Client: My binder covers a patch of helix, strand and loop on a PBP domain-containing protein from Parvibaculum sedimenti. What is that surface like?

The target: MAEELLIIANPSVGPIAPMTLRQISAIYLLRMISWPDGSHVIPVNRELGSRARERFTTLVLREDNAALVDYWNKMHFQGKSPPVIQESEQAMLAFVRSVPGAVGYVSASTPVDGVEVLDHVP

The starting minibinder, 91 residues long: MDKEVFELKNENSILFVSLYESEDGEPYVEVLWFSLKEKRALVKIKVKQEEFEKSKEFIKKRLMSASKDGTKVTEEQFEKLVEEVEKELKQ

Predicted starting complex, target first:
Amino acid sequence: MAEELLIIANPSVGPIAPMTLRQISAIYLLRMISWPDGSHVIPVNRELGSRARERFTTLVLREDNAALVDYWNKMHFQGKSPPVIQESEQAMLAFVRSVPGAVGYVSASTPVDGVEVLDHVP
Amino acid sequence: MDKEVFELKNENSILFVSLYESEDGEPYVEVLWFSLKEKRALVKIKVKQEEFEKSKEFIKKRLMSASKDGTKVTEEQFEKLVEEVEKELKQ
Repeated sequence: MAEELLIIANPSVGPIAPMTLRQISAIYLLRMISWPDGSHVIPVNRELGSRARERFTTLVLREDNAALVDYWNKMHFQGKSPPVIQESEQAMLAFVRSVPGAVGYVSASTPVDGVEVLDHVP
Repeated sequence: MDKEVFELKNENSILFVSLYESEDGEPYVEVLWFSLKEKRALVKIKVKQEEFEKSKEFIKKRLMSASKDGTKVTEEQFEKLVEEVEKELKQ
């Protein structure tokens, strides 16, 4: 069985968890740009080619990575910020722990002290 | 081993420094300076750990060059950054 992913968020997001994977997808597709309290959503992605990014894109976003890169480039051209890229699991954790409004993902086997867990990806 | 070794947080930005290995086992140092105000990376640098010593001046120049409008990395803070990276690389 492939390792589960945890969808994680900065504690500033607060106790609005859990969220559906559809809601998480809307965040990464830049359709939901504010949390319910009005604070800015900062979606964080892993680097292209990582196993975590491939699983997240396939299972949550349900798209291929090339199509999404083109999509985010178009959105950036229209003034929306694409997801921030982190190149390691510990960099993802450190960023999500420290940046208000951040949301990302890590392996379920990873200790996640200091973040909120919003959902799981089997 | 993947590890955050330095973090500098101020009102408008956070500077992260991490050590990590790529999936091929190649060890890197990553420096990410993120603007909380602009919601974007001001600096993102990745160098091989074995090249860190000769890369220090390049990293310093990039951080100093991006220091503007109350978002600054001082010489002392850069020296601390180097100290923390070197401490971990010696292990």

Consultant: Target I42, A94, F95 and V99 form a hydrophobic patch, bordered by S98 and a polar stretch from Q86 to Q90. The binder lays its strands across both. Every structure and effect here is predicted, with no binding measurements behind it. Each variant mutates the template, meaning the best binder so far.

Client: Is the F16R, E23Y, K39N variant predicted to bind less well than the template?

Consultant: Yes, far less well, with no reliable pose. Binder F16, on strand 2, covers target A94, F95, S98 and V99, while K39 rests against target H40 and I42. Loop residue E23 only grazes the target. Burying arginine's charge is a plausible cost, though these mutations cannot be separated.

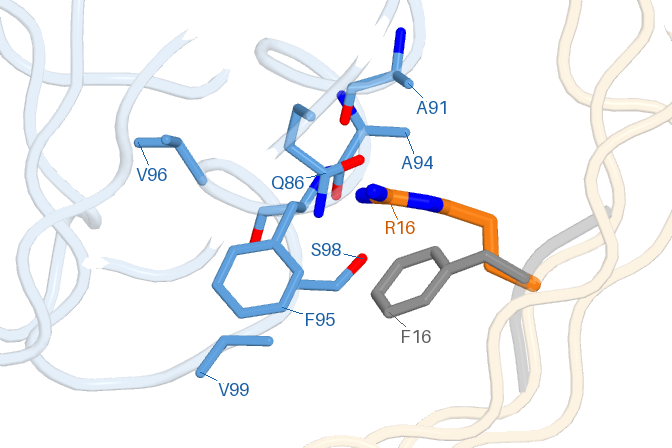
F16R overlaid on the template's pose near target A94, F95, S98 and V99, with the old side chain gray, the new orange and the target blue. Throughout, dashed lines are the polar contacts of just the one model drawn; the text counts only contacts that most of the models share.

Client: How would you characterise the impact of D2H, L36Y, K44M and K46Y on the modelled complex?

Consultant: It is strongly destabilised, and its arrangement becomes uncertain. On binder strand 4, K44 hydrogen-bonds to the target's I85 backbone and K46 forms a salt bridge with target E87. Methionine and tyrosine supply no positive charge there. The binder's D2 and L36 contacts are also altered, so blame remains unassigned.

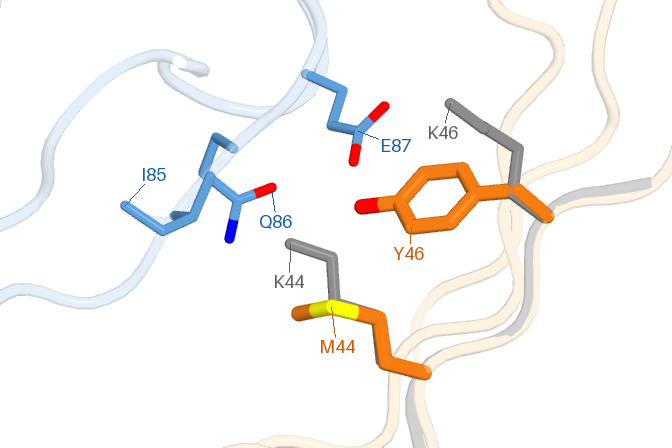
K44M and K46Y overlaid on the template's pose, beside target I85 and E87.

Client: Are D2Q, E7S, Y20R and L32S expected to increase affinity?

Consultant: No, a large decrease is expected, without a dependable pose. Binder Y20 lies against target E87 and S88, L32 against F95, and E7 hydrogen-bonds to S98. The short serines may fall short of those partners.

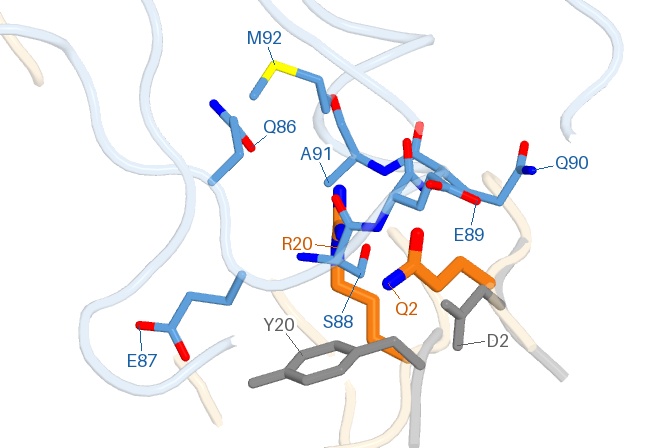
Y20R and D2Q overlaid on the template's pose, near target E87, S88 and Q90.

Client: What does K44H alone do to predicted affinity?

Consultant: It reduces it sharply, leaving no trustworthy pose. Histidine is shorter and usually uncharged, so in this template it may fail to replace lysine's hydrogen bond to the target's I85 backbone.

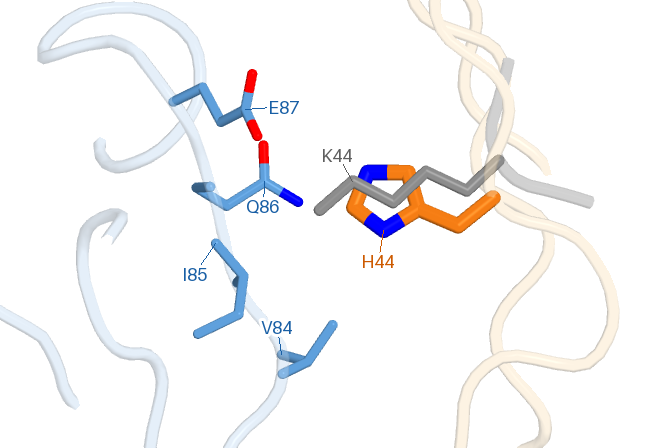
K44H with target V84 through E87.

Client: Does L32A make the binder stick better in the predictions?

Consultant: No, predicted binding is much worse, and the binder finds no clear placement. Its L32, on strand 3, presses against target F95. Alanine probably leaves a gap beside that ring.

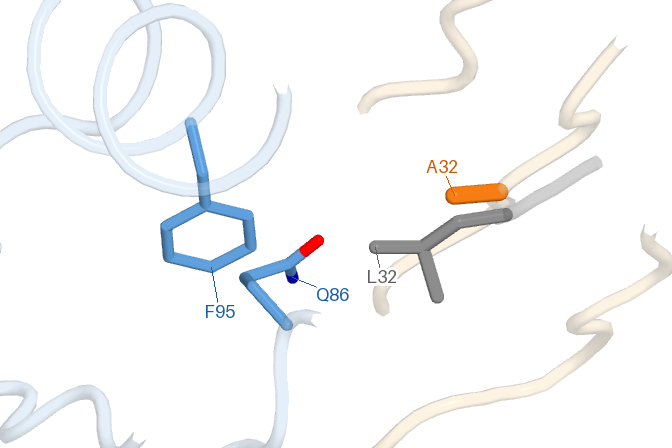
L32A beside target Q86 and F95.

Client: Would the D2N, E30R, F34A, K39R variant be expected to bind less well?

Consultant: Yes, far less well, and in a different pose. Binder F34 spans target I42, F95 and V99, whereas alanine touches only V99. R39 leaves target H40 and I42 for Q86, A91, A94, F95 and S98, while N2 and R30 land by target G38. Losing the ring may help dislodge the binder, and the new contacts apparently do not compensate.

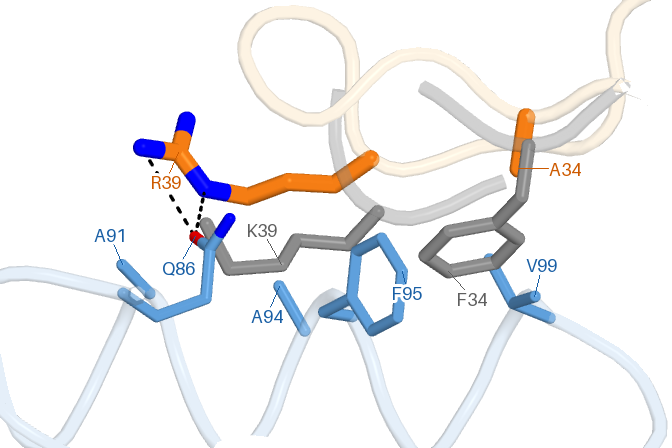
K39R and F34A, with the old binder overlaid on the new pose, near target Q86, F95 and V99.

Client: How do E7Y, I14Y, F16L and L36V affect the modelled bound state?

Consultant: They greatly destabilise it, and no pose is convincing. Binder I14, F16 and L36 all meet target V99. Enlarging one while shrinking the others may spoil the fit, and E7's carboxylate, which bonds to target S98, goes too.

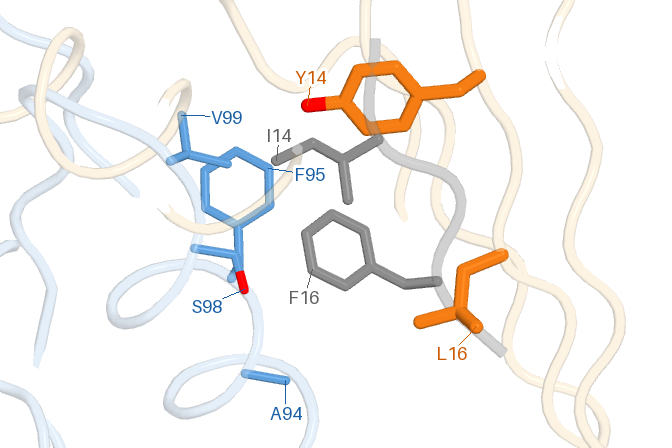
F16L and I14Y overlaid on the template's pose, against target F95, S98 and V99.

Client: Should I expect higher affinity from E23Y, E30Q, L36K and Q49K?

Consultant: No, expect a steep fall and an unresolved pose. L36K puts charge where leucine meets target V99, which could be costly. E30Q removes a negative charge near target E87, seemingly helpful, but its own effect is hidden in the group. Binder Q49 has no regular target contact.

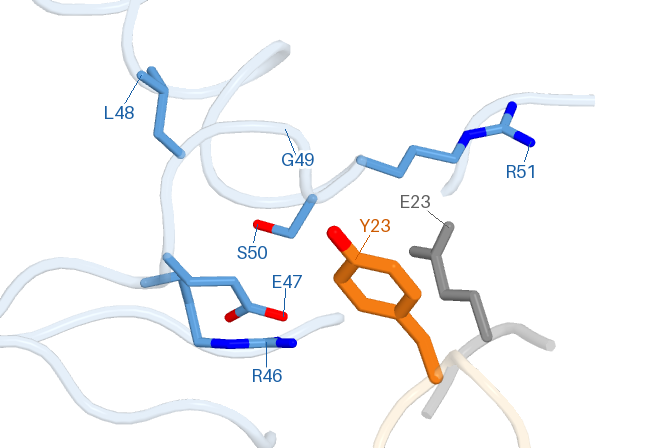
E23Y beside target G49, S50 and R51.

Client: What do I14V, L32M, F34I and L36F do to computed affinity?

Consultant: They lower it greatly, with no credible pose. All remain hydrophobic, yet they reshape the binder's surface over target I42, F95 and V99. That suggests shape matters here as well as greasiness.

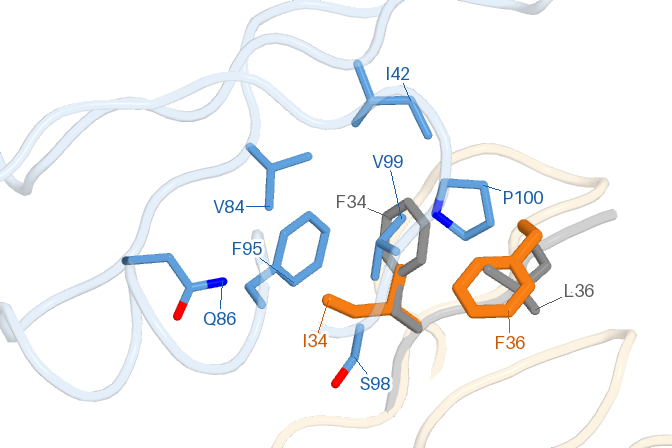
F34I and L36F overlaid on the template's pose, near target I42, F95 and V99.

Client: Is S18Y predicted to make the binder stick better?

Consultant: No, predicted binding stays roughly where it is. On strand 2, serine just brushes target A91, whereas tyrosine packs against A91 and Q86 and hydrogen-bonds to Q86. Binder F16 loses target A94, perhaps cancelling the gain. The template keeps serine.

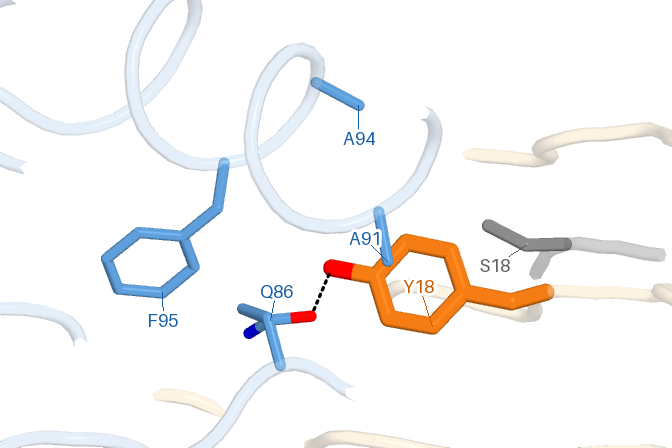
S18Y with target Q86, A91 and A94.

Client: Is the E7D, F16M, L32M variant modelled as binding less well?

Consultant: Yes, much less well, and its placement is unclear. Binder F16 and L32 both contact target F95, and flexible methionines may cover it less snugly. Aspartate may also be too short to reach target S98.

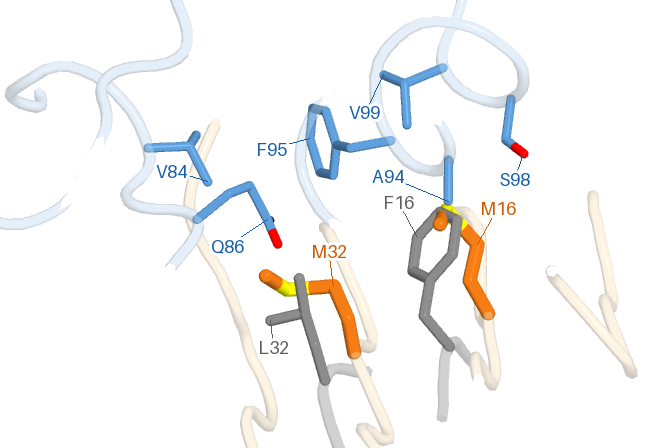
F16M and L32M around target F95 and S98.

Client: What is the impact of F34Y on the predicted bound state?

Consultant: It is stabilised, and this variant becomes the template. The strand 3 ring stays on target F95 and V99 but loses I42. No hydrogen bond to the target appears for the hydroxyl, so the contacts do not explain the gain.

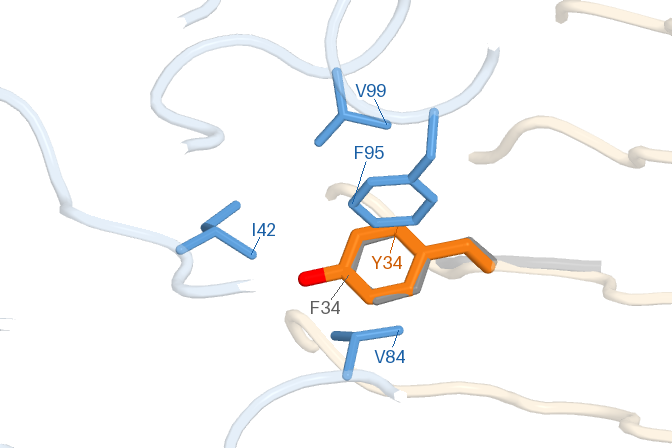
F34Y among target I42, V84, F95 and V99.

Client: Are I14T, L32Y and K39A expected to raise affinity?

Consultant: No, a large drop is expected, with no reliable pose. Tyrosine may crowd target F95 where leucine fits, and alanine probably cannot reach target H40 and I42 as lysine does. I14T also changes the contact with target S98.

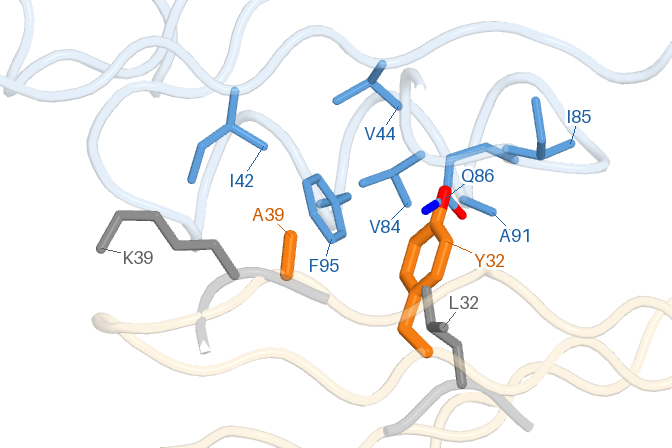
L32Y and K39A overlaid on the template's pose, near target I42, V84 and F95.

Client: What do K3E, E30Q and K44H do to predicted affinity?

Consultant: They raise it, and all pass into the template. Binder K3, in a loop, only skims target Q90, whereas E3 packs against it and hydrogen-bonds to its backbone and to target S88. Q30 removes the like charge beside target E87 and hydrogen-bonds to Q86. H44 trades the bond to target I85's backbone for packing on that residue. K44H alone fares badly in the starting design, so its effect probably depends on its surroundings, and no single mutation can take the credit.

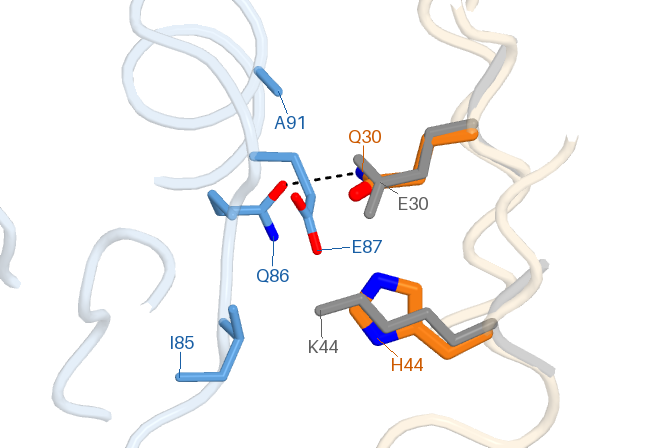
E30Q and K44H beside target I85, Q86 and E87.

Client: Does Y28Q improve predicted binding?

Consultant: No, it stays about level, and Y28 is retained. Neither residue makes lasting target contact from this strand 3 position. Elsewhere, binder E23 loses its bond to target R51's backbone and approaches acidic E47, Q30 loses its bond to target Q86, and F16 leaves target V99, with little net effect.

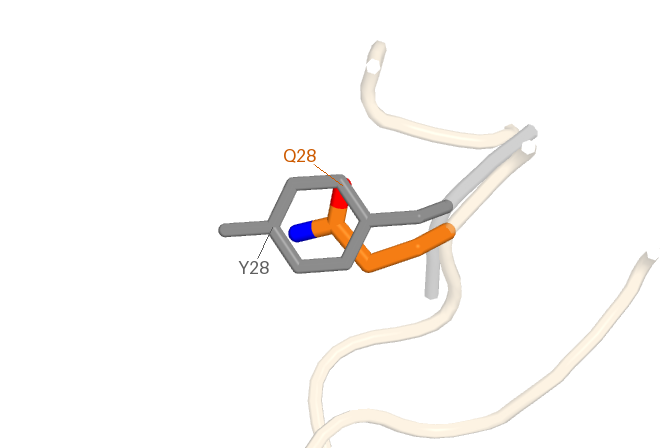
Y28Q, with no target residue close enough to draw.

Client: Would the Y34R variant be predicted to bind less well?

Consultant: Yes, far less well, with no dependable pose. The tyrosine ring rests on target F95 and V99, which probably suit a charged, flexible arginine poorly.

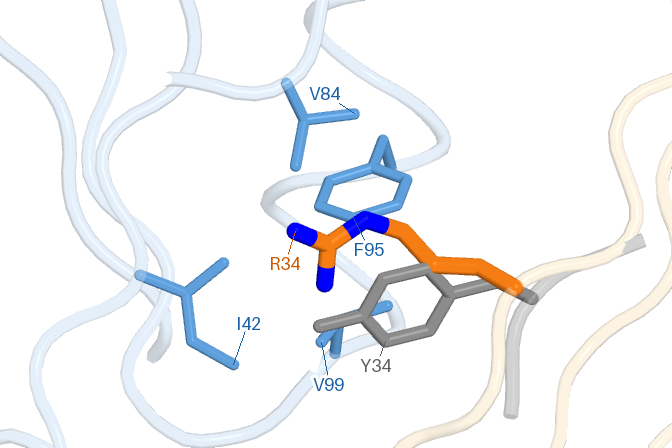
Y34R overlaid on the template's pose, near target F95 and V99.

Client: How would you describe the effect of Y20N, E23D and Y34S on the modelled complex?

Consultant: It is heavily destabilised, and the pose is uncertain. The binder gives up rings that lie on target E87 and S88 and on F95 and V99. Aspartate also shortens the side chain at binder 23, which bonds to target R51's backbone. Any of these could contribute.

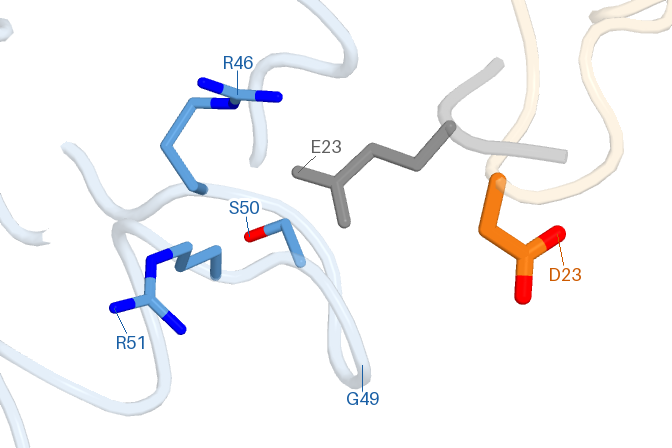
E23D overlaid on the template's pose, beside target S50 and R51.

Client: Is E7H expected to increase affinity?

Consultant: No, little change is expected, so E7 stays. On strand 1, the hydrogen bond to target S98 dwindles to a glancing touch. Binder V5 loses target A94, while H44 gains E87. The S98 bond therefore seems dispensable in this template.

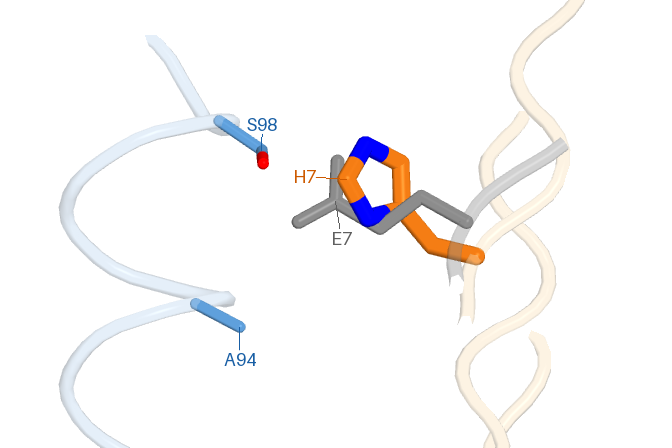
E7H near target A94 and S98.

Client: What do W33F, E38D, S65G and T71V do to computed affinity?

Consultant: They raise it, and are carried forward. None of these positions steadily touches the target, before or after. Yet binder Q30 gains a hydrogen bond to target I85's backbone, H44 gains one to E87, and Y34 reaches V84, while F16 loses V99. The binder may settle differently, but which mutation matters is unknown.

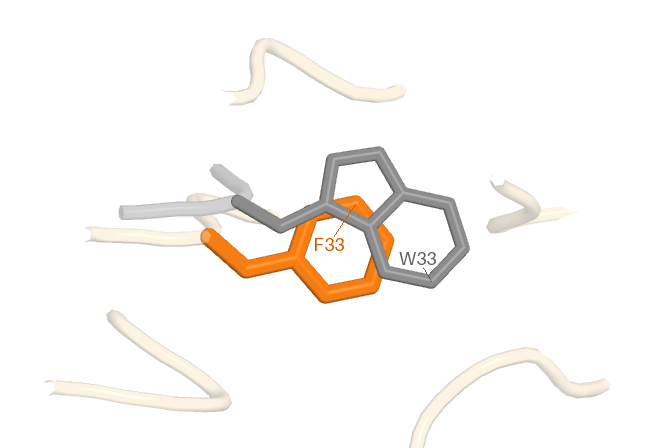
W33F, with no target residue close enough to draw.

Client: Which design is best overall?

Consultant: That one, carrying K3E, E30Q, W33F, F34Y, E38D, K44H, S65G and T71V. It is predicted to bind far better than the start, with a confidently modelled interface.

Its sequence: MDEEVFELKNENSILFVSLYESEDGEPYVQVLFYSLKDKRALVHIKVKQEEFEKSKEFIKKRLMGASKDGVKVTEEQFEKLVEEVEKELKQ

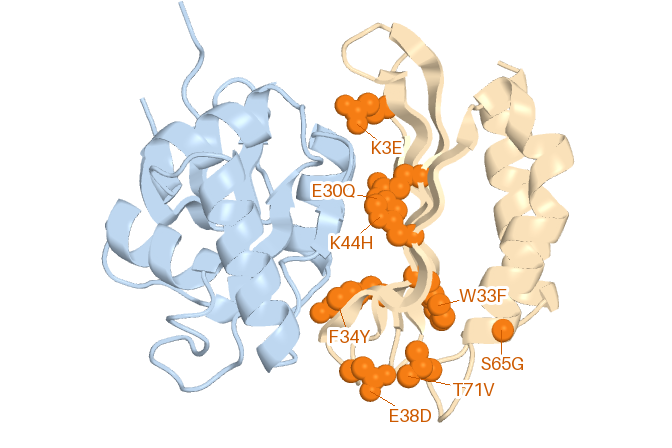
The final complex, with the target pale blue, the binder pale orange and side chains that differ from the start as orange spheres.

Client: So what does this target want from a binder?

Consultant: The predictions favor a closely fitted hydrophobic cover for target F95 and its neighbors, built from binder F16, L32 and an aromatic at 34, with tyrosine preferred to phenylalanine. Binder I14, L36 and K39 line its rim, though they only ever change in groups.

Along the target's polar stretch, they favor a combination of E3 bonding to S88 and Q90, neutral Q30 and H44 bonding around I85 to E87, Y20 lying on E87 and S88, and K46 pairing with E87. Binder 7, 18 and 28 each tolerate a substitution. Avoid shrinking L32, putting charge at 34, reshaping several central hydrophobic residues at once, or assuming that H44 works without its accompanying mutations.